The surface this nanobody covers on its target, a bacterial DUF3303 domain-containing protein, is mostly helical, with a few loop residues alongside. It is rich in acidic side chains, among which sit an arginine, a histidine and a tyrosine.

Target sequence: MPTIIVTHDVTDTDHWLASPRREDILPSLGASNIRTFVNPRDRTKVGLVMDIADLDVLFAALENPPDELSEAMSYDTVLPETMAILVSS

Starting nanobody: QVQLVESGGGMVQPGGSLRLSCAASGFILDNDVNSWVRRAPGKGPEWVSDIYVKTGRTYYADSVKGRFTISRDNAKNTLYLQMNSLKPEDTALYYCVKISIVGGFVFKSWGQGTQVTVSS

In silico complex, binder last:
Amino acid sequence: MPTIIVTHDVTDTDHWLASPRREDILPSLGASNIRTFVNPRDRTKVGLVMDIADLDVLFAALENPPDELSEAMSYDTVLPETMAILVSS
Amino acid sequence: QVQLVESGGGMVQPGGSLRLSCAASGFILDNDVNSWVRRAPGKGPEWVSDIYVKTGRTYYADSVKGRFTISRDNAKNTLYLQMNSLKPEDTALYYCVKISIVGGFVFKSWGQGTQVTVSS
């Protein structure tokens, strides 16, 4: 089960940090062991570390997001165009 | 301005039920989320439940799943929380919250709260 890093921008960092949405939606996409990170010099730039059961499932959901994922990203103030997904090399 | 008025709190024995109401005035936006948040004595705020206004999708904190049900009457612009199988740890001041996301910014409006007390 690969470990990945996801980074993206948010418009409201404290709201993103407090949101329960990651713990509700990411497991349904096969994610586990989710940890959050914030750039201390620019808190609008945030990151996640997680284990993902099937990276192809994650990419498919991001390319054509179901309503529940779209709602979660909006609620969390995620800017999807800023997203990067990093895997081990 | 948005005004939120909670009601329906009270004293009830363990195992009992209450239904909280929140009457809202003001604009409702597609991305709005209605929320219940509670504050137990000596503790910070604890999220209880959300409902998305547009889709009707609901979410619950693990501590209340299966016991509490959030709902909304769109015609009355009224939010509800049906609380069953109440426990002493549910004792708290319960707030109705309206969460609006506009241009990526979050705006929260809070009511004054309604007290729920669960004791023998």
């Amino acid at each position: 089960m690969p470990t990945i890093i996801v980074t993206h921008d948010v418009t409201d960092t404290d709201h993103w940090l407090a949101s329960p949405r990651r713990e509700d939606i990411l497991p349904s996409l096969g994610a586990s062991n989710i940890r959050t990170f914030v750039n201390p010099r620019d808190r609008t730039k945030v990151g996640l570390v997680m284990d993902i059961a099937d990276l192809d499932v994650l990419f498919a959901a991001l390319e054509n997001p179901p309503d529940e994922l779209s709602e979660a990203m909006s609620y969390d103030t995620v800017l999807p165009e800023t997203m990067a997904i990093l895997v081990s090399s | 301005q948005v005004q939120l008025v909670e009601s329906g709190g009270g004293m009830v024995q363990p195992g009992g039920s209450l239904r909280l109401s929140c009457a809202a005035s003001g604009f409702i936006l597609d991305n709005d989320v209605n929320s219940w948040v509670r504050r137990a004595p000596g503790k910070g705020p604890e999220w209880v439940s959300d409902i998305y206004v547009k889709t009707g999708r609901t979410y619950y904190a693990d501590s209340v799943k299966g016991r509490f049900t959030i709902s909304r009457d769109n015609a009355k612009n009224t939010l509800y929380l049906q609380m069953n199988s109440l426990k002493p740890e549910d004792t708290a001041l319960y707030y109705c919250v309206k969460i609006s996301i506009v241009g990526g910014f979050v705006f929260k409006s809070w009511g004054q709260g309604t007290q729920v007390t669960v004791s023998s």

Numbering is sequential along each chain and follows no antibody scheme. All structures and binding effects here are computed predictions, not experimental measurements. Each mutant is built on and compared with the reference, the best nanobody so far.

The first mutant is Y52I/F105R. In CDR2, Y52 lies against target R21 and E71, hydrogen bonding to R21 and the E71 backbone, while F105 in CDR3 grazes target T11. Predicted affinity goes up, and this mutant becomes the reference. I52 only brushes R21 and E71, and R105 has no steady partner. Binder R57 gains a salt bridge to target E68, while binder T55 lets go of E71. This mutant alone cannot show which substitution helps.

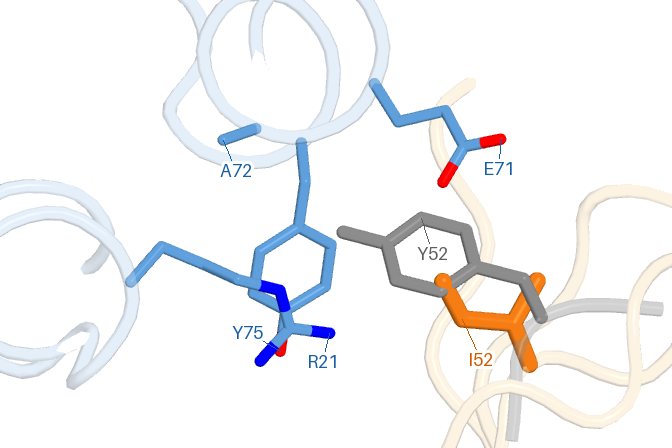
Y52I beside target R21, E71, A72 and Y75, with the old side chain gray, the new one orange and target residues blue. Throughout, dashed lines are the polar contacts of just the one model drawn; only those that persist from model to model count as bonds in the text.

I52Y returns tyrosine to the spot where isoleucine skims target R21 and E71. With this substitution the binder is predicted to bind better, and it is carried forward. Y52 hydrogen bonds to R21 and rests against target E71 and Y75, suggesting that the site suits a long aromatic side chain with a polar tip. The new reference differs from the start only by F105R, so that substitution helps too, although its contacts do not explain why.

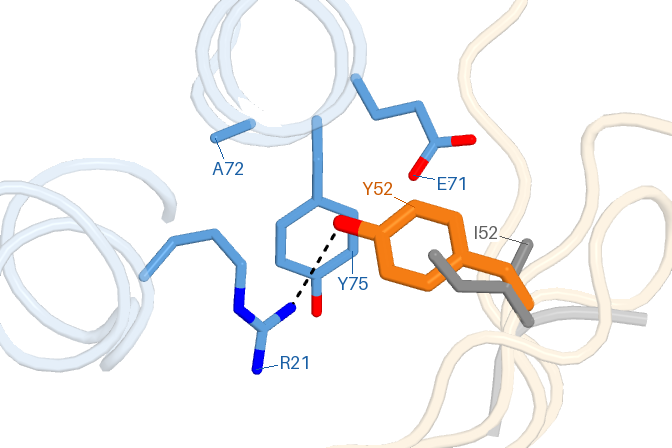
I52Y with target R21, E71, A72 and Y75.

Y59E/G104Y alters CDR2 and CDR3. Y59 lies across target R21, D24, I25 and E68 and hydrogen bonds to E68, while the G104 backbone bonds to target T11. Predicted recognition is far poorer than in the reference. The mutant cannot be placed reliably on the target. Glutamate may be repelled by D24 and E68, and tyrosine may not fit where glycine sat.

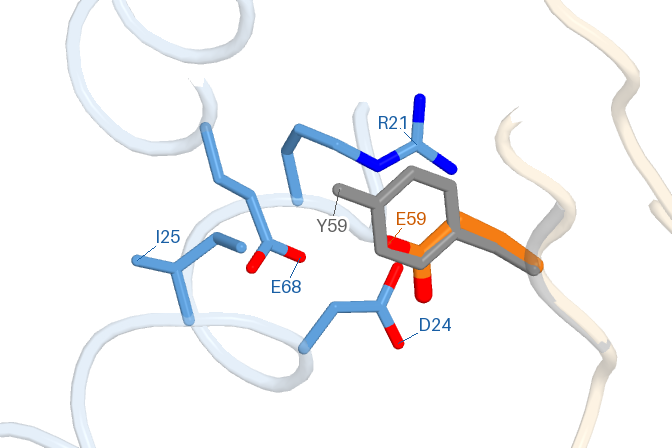
Y59E laid onto the reference pose, with target R21, D24, I25 and E68.

T55S removes a methyl group from a CDR2 residue that hydrogen bonds to target E71. Predicted affinity stays about the same, and the reference is unchanged. Serine keeps the bond, though binder R57 loses its salt bridge to target E68. The hydroxyl appears to be enough here.

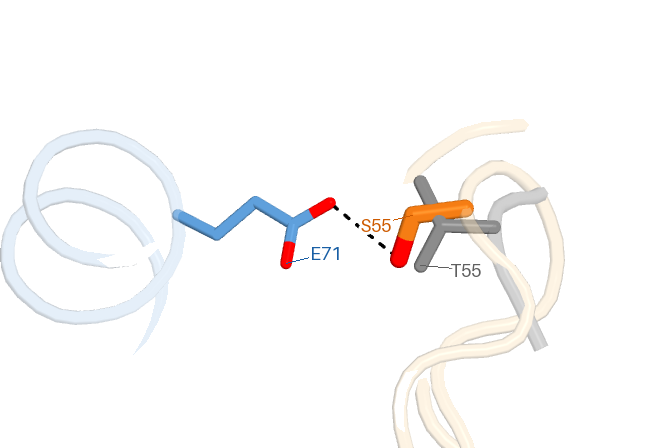
T55S next to target E71.

In V33I/N34L/F107S, only V33 of CDR1 starts with a steady contact, against target Y75. Given these substitutions, the binder is expected to bind far worse. I33 still meets Y75, and L34 and S107 stay off the target, but binder Y59 no longer rests on target I25 and E68. Extra bulk at 33 or altered support for the loops could be responsible.

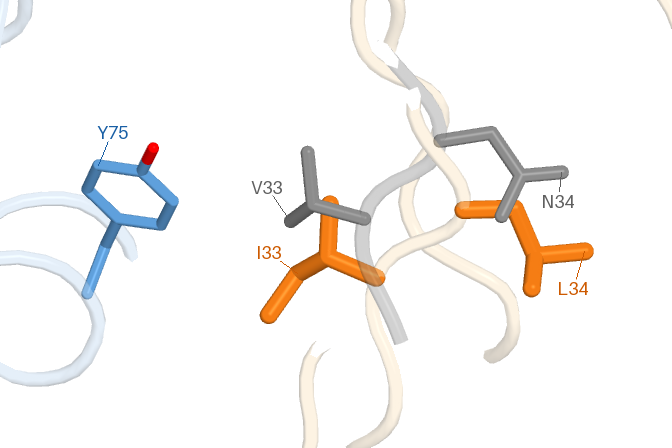
V33I and N34L with target Y75.

L29S/Y52F changes a CDR1 leucine with no lasting target contact and the tyrosine that bonds to target R21. Modelled recognition is poorer than in the reference. F52 stays against target E71 and Y75 but cannot form the hydrogen bond, and S29 makes no steady contact. The missing hydroxyl is the likelier cause, though L29S may contribute.

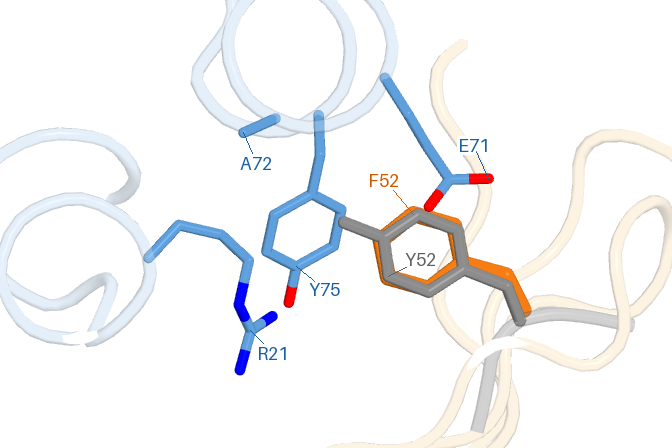
Y52F among target R21, E71, A72 and Y75.

I99L/V106H replaces two hydrophobic CDR3 residues: I99 leans on target Y75, and V106 on target D12 and H15. Predicted affinity falls sharply. No dependable bound structure emerges. Both original side chains branch close to the backbone, a shape that may matter for the fit or for the loop's conformation.

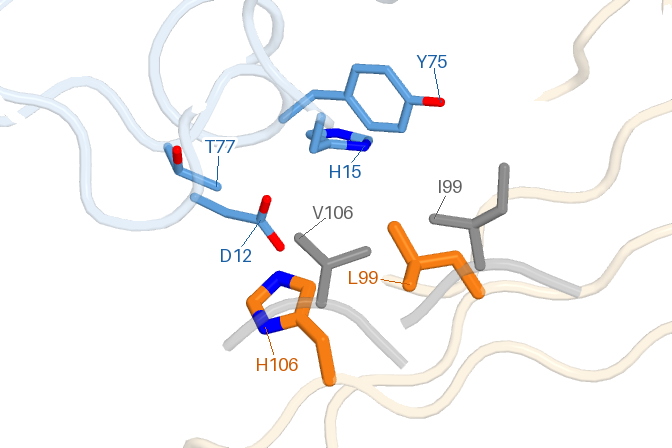
V106H and I99L laid onto the reference pose, with target D12, H15, Y75 and T77.

Y52F/V102I involves Y52, the partner of target R21, E71 and Y75, and a CDR3 valine with no steady contact. This binder is predicted to bind far worse. Its position on the target is uncertain. The drop is larger than with L29S/Y52F, so the accompanying substitution seems to matter, even away from the contact surface.

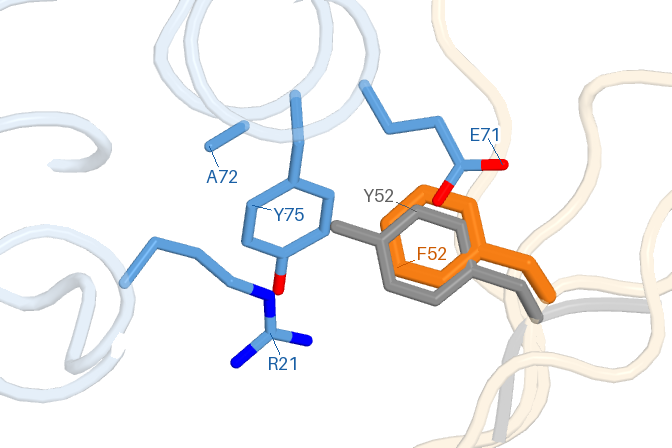
Y52F shown with target R21, E71, A72 and Y75.

Y52W/I101T/G104N changes the same tyrosine, along with I101, which sits against target Y75, and G104, whose backbone bonds to target T11. Computed recognition is much poorer than in the reference. There is no trustworthy pose to inspect. Tryptophan is bulkier and lacks the hydroxyl for target R21, but either CDR3 substitution could also be at fault.

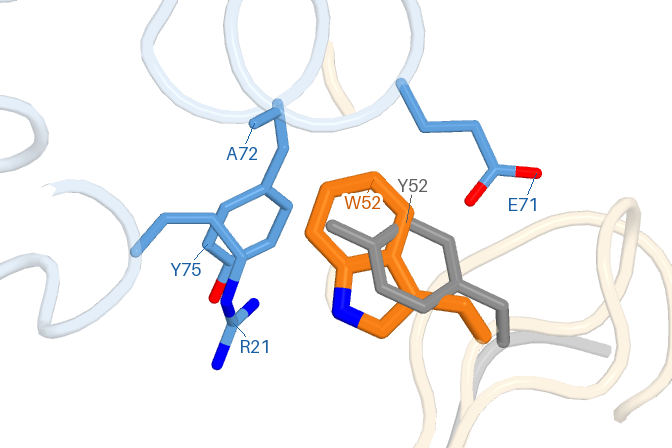
Y52W laid onto the reference pose, with target R21, E71, A72 and Y75.

Y59F/I99D takes the hydroxyl from the tyrosine bonded to target E68 and puts a charge where isoleucine meets target Y75. Predicted affinity drops steeply. The model settles on no convincing complex. Losing the hydrogen bond and pressing a carboxylate against an aromatic ring are both plausible costs.

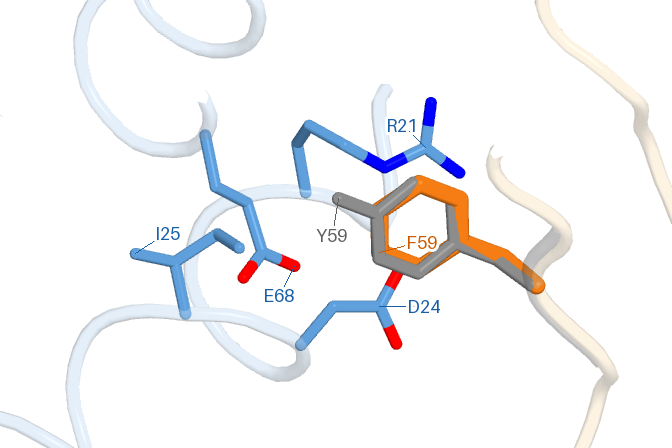
Y59F laid onto the reference pose, with target R21, D24, I25 and E68.

In N34L/T55S/I101N, N34 has no steady target contact, T55 bonds to target E71, and I101 rests on target Y75. With these substitutions the binder is predicted to bind better, and all three pass into the reference. L34 stays off the target, S55 keeps its bond, and N101 lightly brushes target S74 and T77. Binder V106 gains a backbone hydrogen bond to target D12, while binder R57 loses its salt bridge to target E68. Since T55S alone changes little, the gain probably involves N34L, I101N or both, perhaps through a better seating of CDR3.

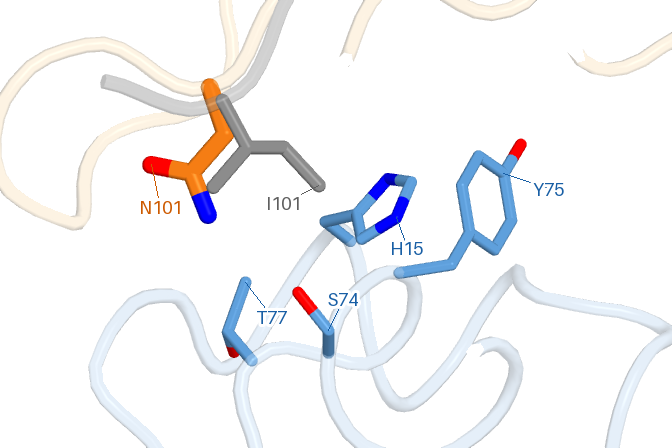
I101N with target H15, S74, Y75 and T77.

Y52F now comes alone. In this reference, Y52 hydrogen bonds to target R21 and fits against R21, E71 and Y75. Predicted recognition is far poorer. Phenylalanine keeps all three neighbours but loses the bond, and binder Y59 no longer lies against target E68. Only the hydroxyl has been removed, so its bond to R21 is probably a key part of the interface.

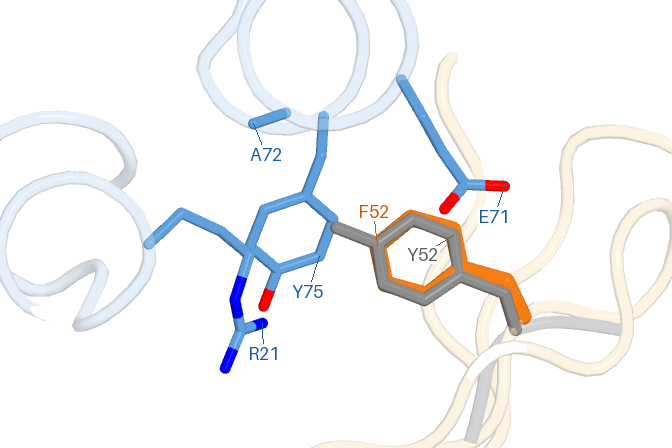
Y52F facing target R21, E71, A72 and Y75.

D50E/R57F/R105K changes three charged residues. In CDR2, D50 forms a salt bridge with target R21, and R57 forms one with target E71 while lying along E68; R105 grazes target D12. Predicted affinity goes far down. The binder adopts a different pose, with E50 still paired to R21, F57 just reaching target H15, and K105 skimming target I34 and R35. Losing the positive charge at 57 may unseat CDR2, though the three effects are not separated.

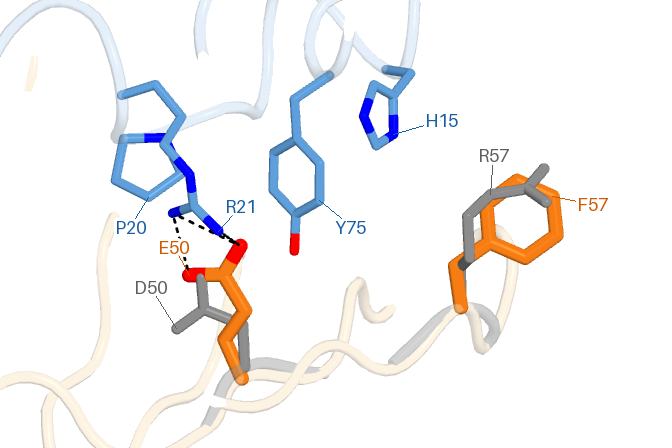
D50E and R57F with target H15, P20, R21 and Y75, the old binder laid onto the new pose.

S55N/R105K replaces the serine bonded to target E71 and the arginine at the edge of target D12. The resulting binder is expected to bind worse. N55 keeps the hydrogen bond and K105 gains a salt bridge to D12, but binder Y52 loses its close fit against target R21 and E71. The larger residue at 55 may disturb that tyrosine, at a cost the new ion pair does not repay.

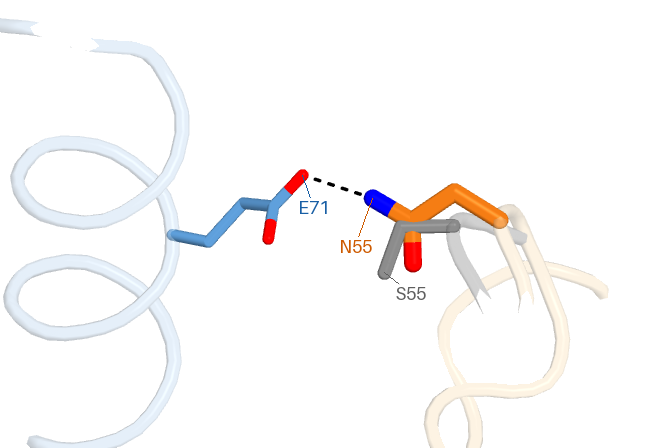
S55N next to target E71.

R57N shortens and neutralizes the side chain that runs along target E68 and pairs with target E71. Modelled recognition is much poorer than in the reference. N57 has no steady contact, and the binder sits differently on the target. Arginine's reach and charge probably hold CDR2 against these helical glutamates.

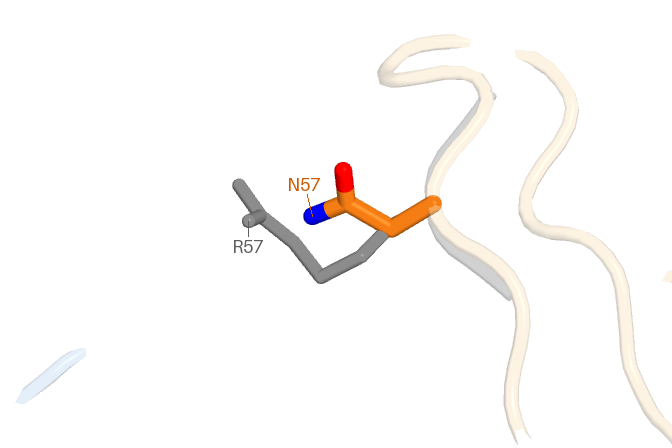
R57N, with the old binder laid onto the new pose and no target residue near enough to draw.

R57K/Y59W/N101D changes that arginine, the tyrosine spanning target R21, D24, I25 and E68, and the asparagine near target S74 and T77. Predicted affinity falls a long way. No reliable placement is found. Lysine may not reproduce arginine's geometry, tryptophan may crowd its site, and aspartate adds negative charge near an acidic surface.

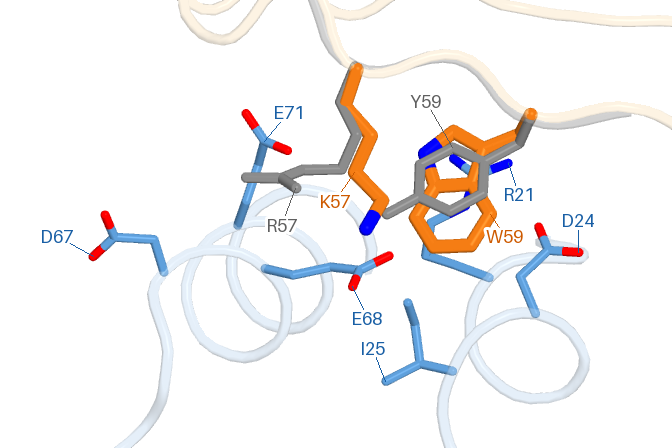
Y59W and R57K laid onto the reference pose, with target R21, D24, I25, D67, E68 and E71.

V33Y puts an aromatic ring where valine touches target Y75. Given this substitution, the binder is expected to bind far worse. Y33 keeps that contact and adds a hydrogen bond to the backbone of target E71, but the pose shifts. Binder Y52 loses its bond to target R21 and its fit against R21 and Y75, suggesting that the new ring displaces a more valuable one.

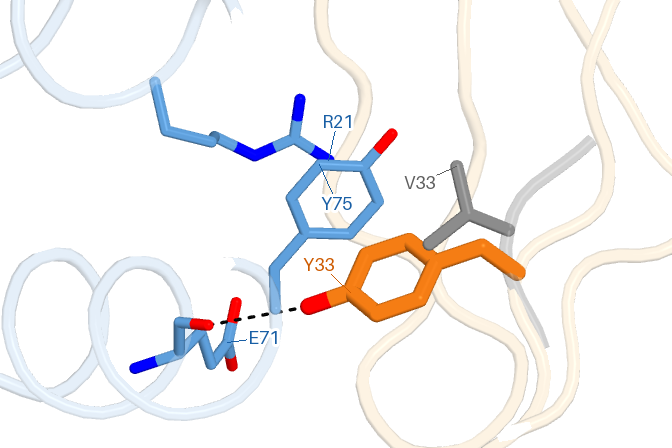
V33Y with target R21, E71 and Y75.

V33I/S55T/N101I enlarges the valine on target Y75 and reverts S55, bonded to target E71, and N101, near target S74 and T77. Predicted recognition is far poorer than in the reference. The bound arrangement is too uncertain to assign contacts. The result fits a tight space at 33, but the reversions may share the blame.

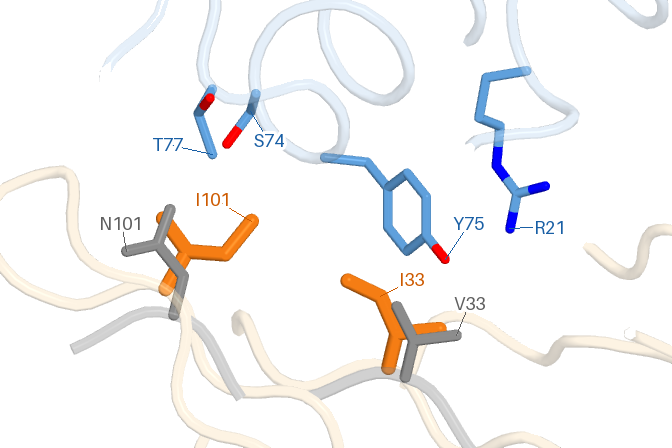
V33I and N101I with target R21, S74, Y75 and T77.

The best design of the series carries N34L/T55S/I101N/F105R relative to the start. It is predicted to bind far better than the starting nanobody, and its interface is modelled with confidence.

Final nanobody: QVQLVESGGGMVQPGGSLRLSCAASGFILDNDVLSWVRRAPGKGPEWVSDIYVKSGRTYYADSVKGRFTISRDNAKNTLYLQMNSLKPEDTALYYCVKISNVGGRVFKSWGQGTQVTVSS

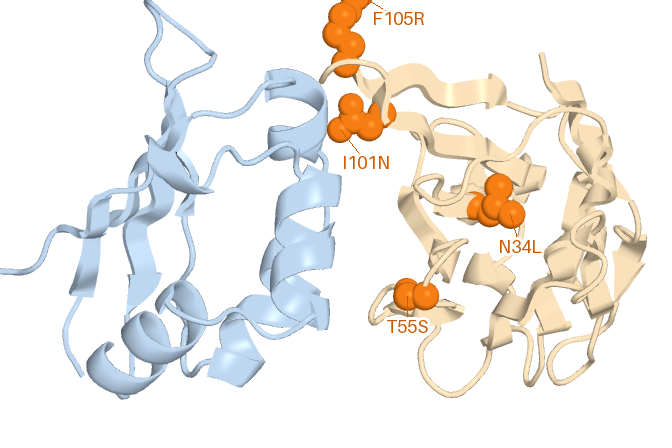
The whole final complex, with the target pale blue, the binder pale orange and side chains that differ from the start as orange spheres.

Against this target, the predictions favor a binder anchored by CDR2. The clearest preferences are tyrosine at 52, with its hydroxyl on target R21, and arginine at 57, paired with target E71. Position 55 accepts either serine or threonine. Binder D50 pairs with R21, and binder Y59 covers target R21, D24, I25 and E68. Both look worth keeping, though they are changed only in combination with other residues.

Around this core, the favored binder keeps a small valine at 33 against target Y75, framework W47 (never varied) on target P20, and G104 and V106 along target T11, D12 and H15. It also retains I99. Arginine is preferred to phenylalanine at 105, while L34 and N101 are supported only as part of a set. The predictions argue against removing the hydroxyl at 52, shortening and neutralizing 57, or adding bulk at 33, and more tentatively against new acidic residues at 59, 99 or 101. An extra hydrogen bond or salt bridge is not expected to help if it disturbs the fit of Y52.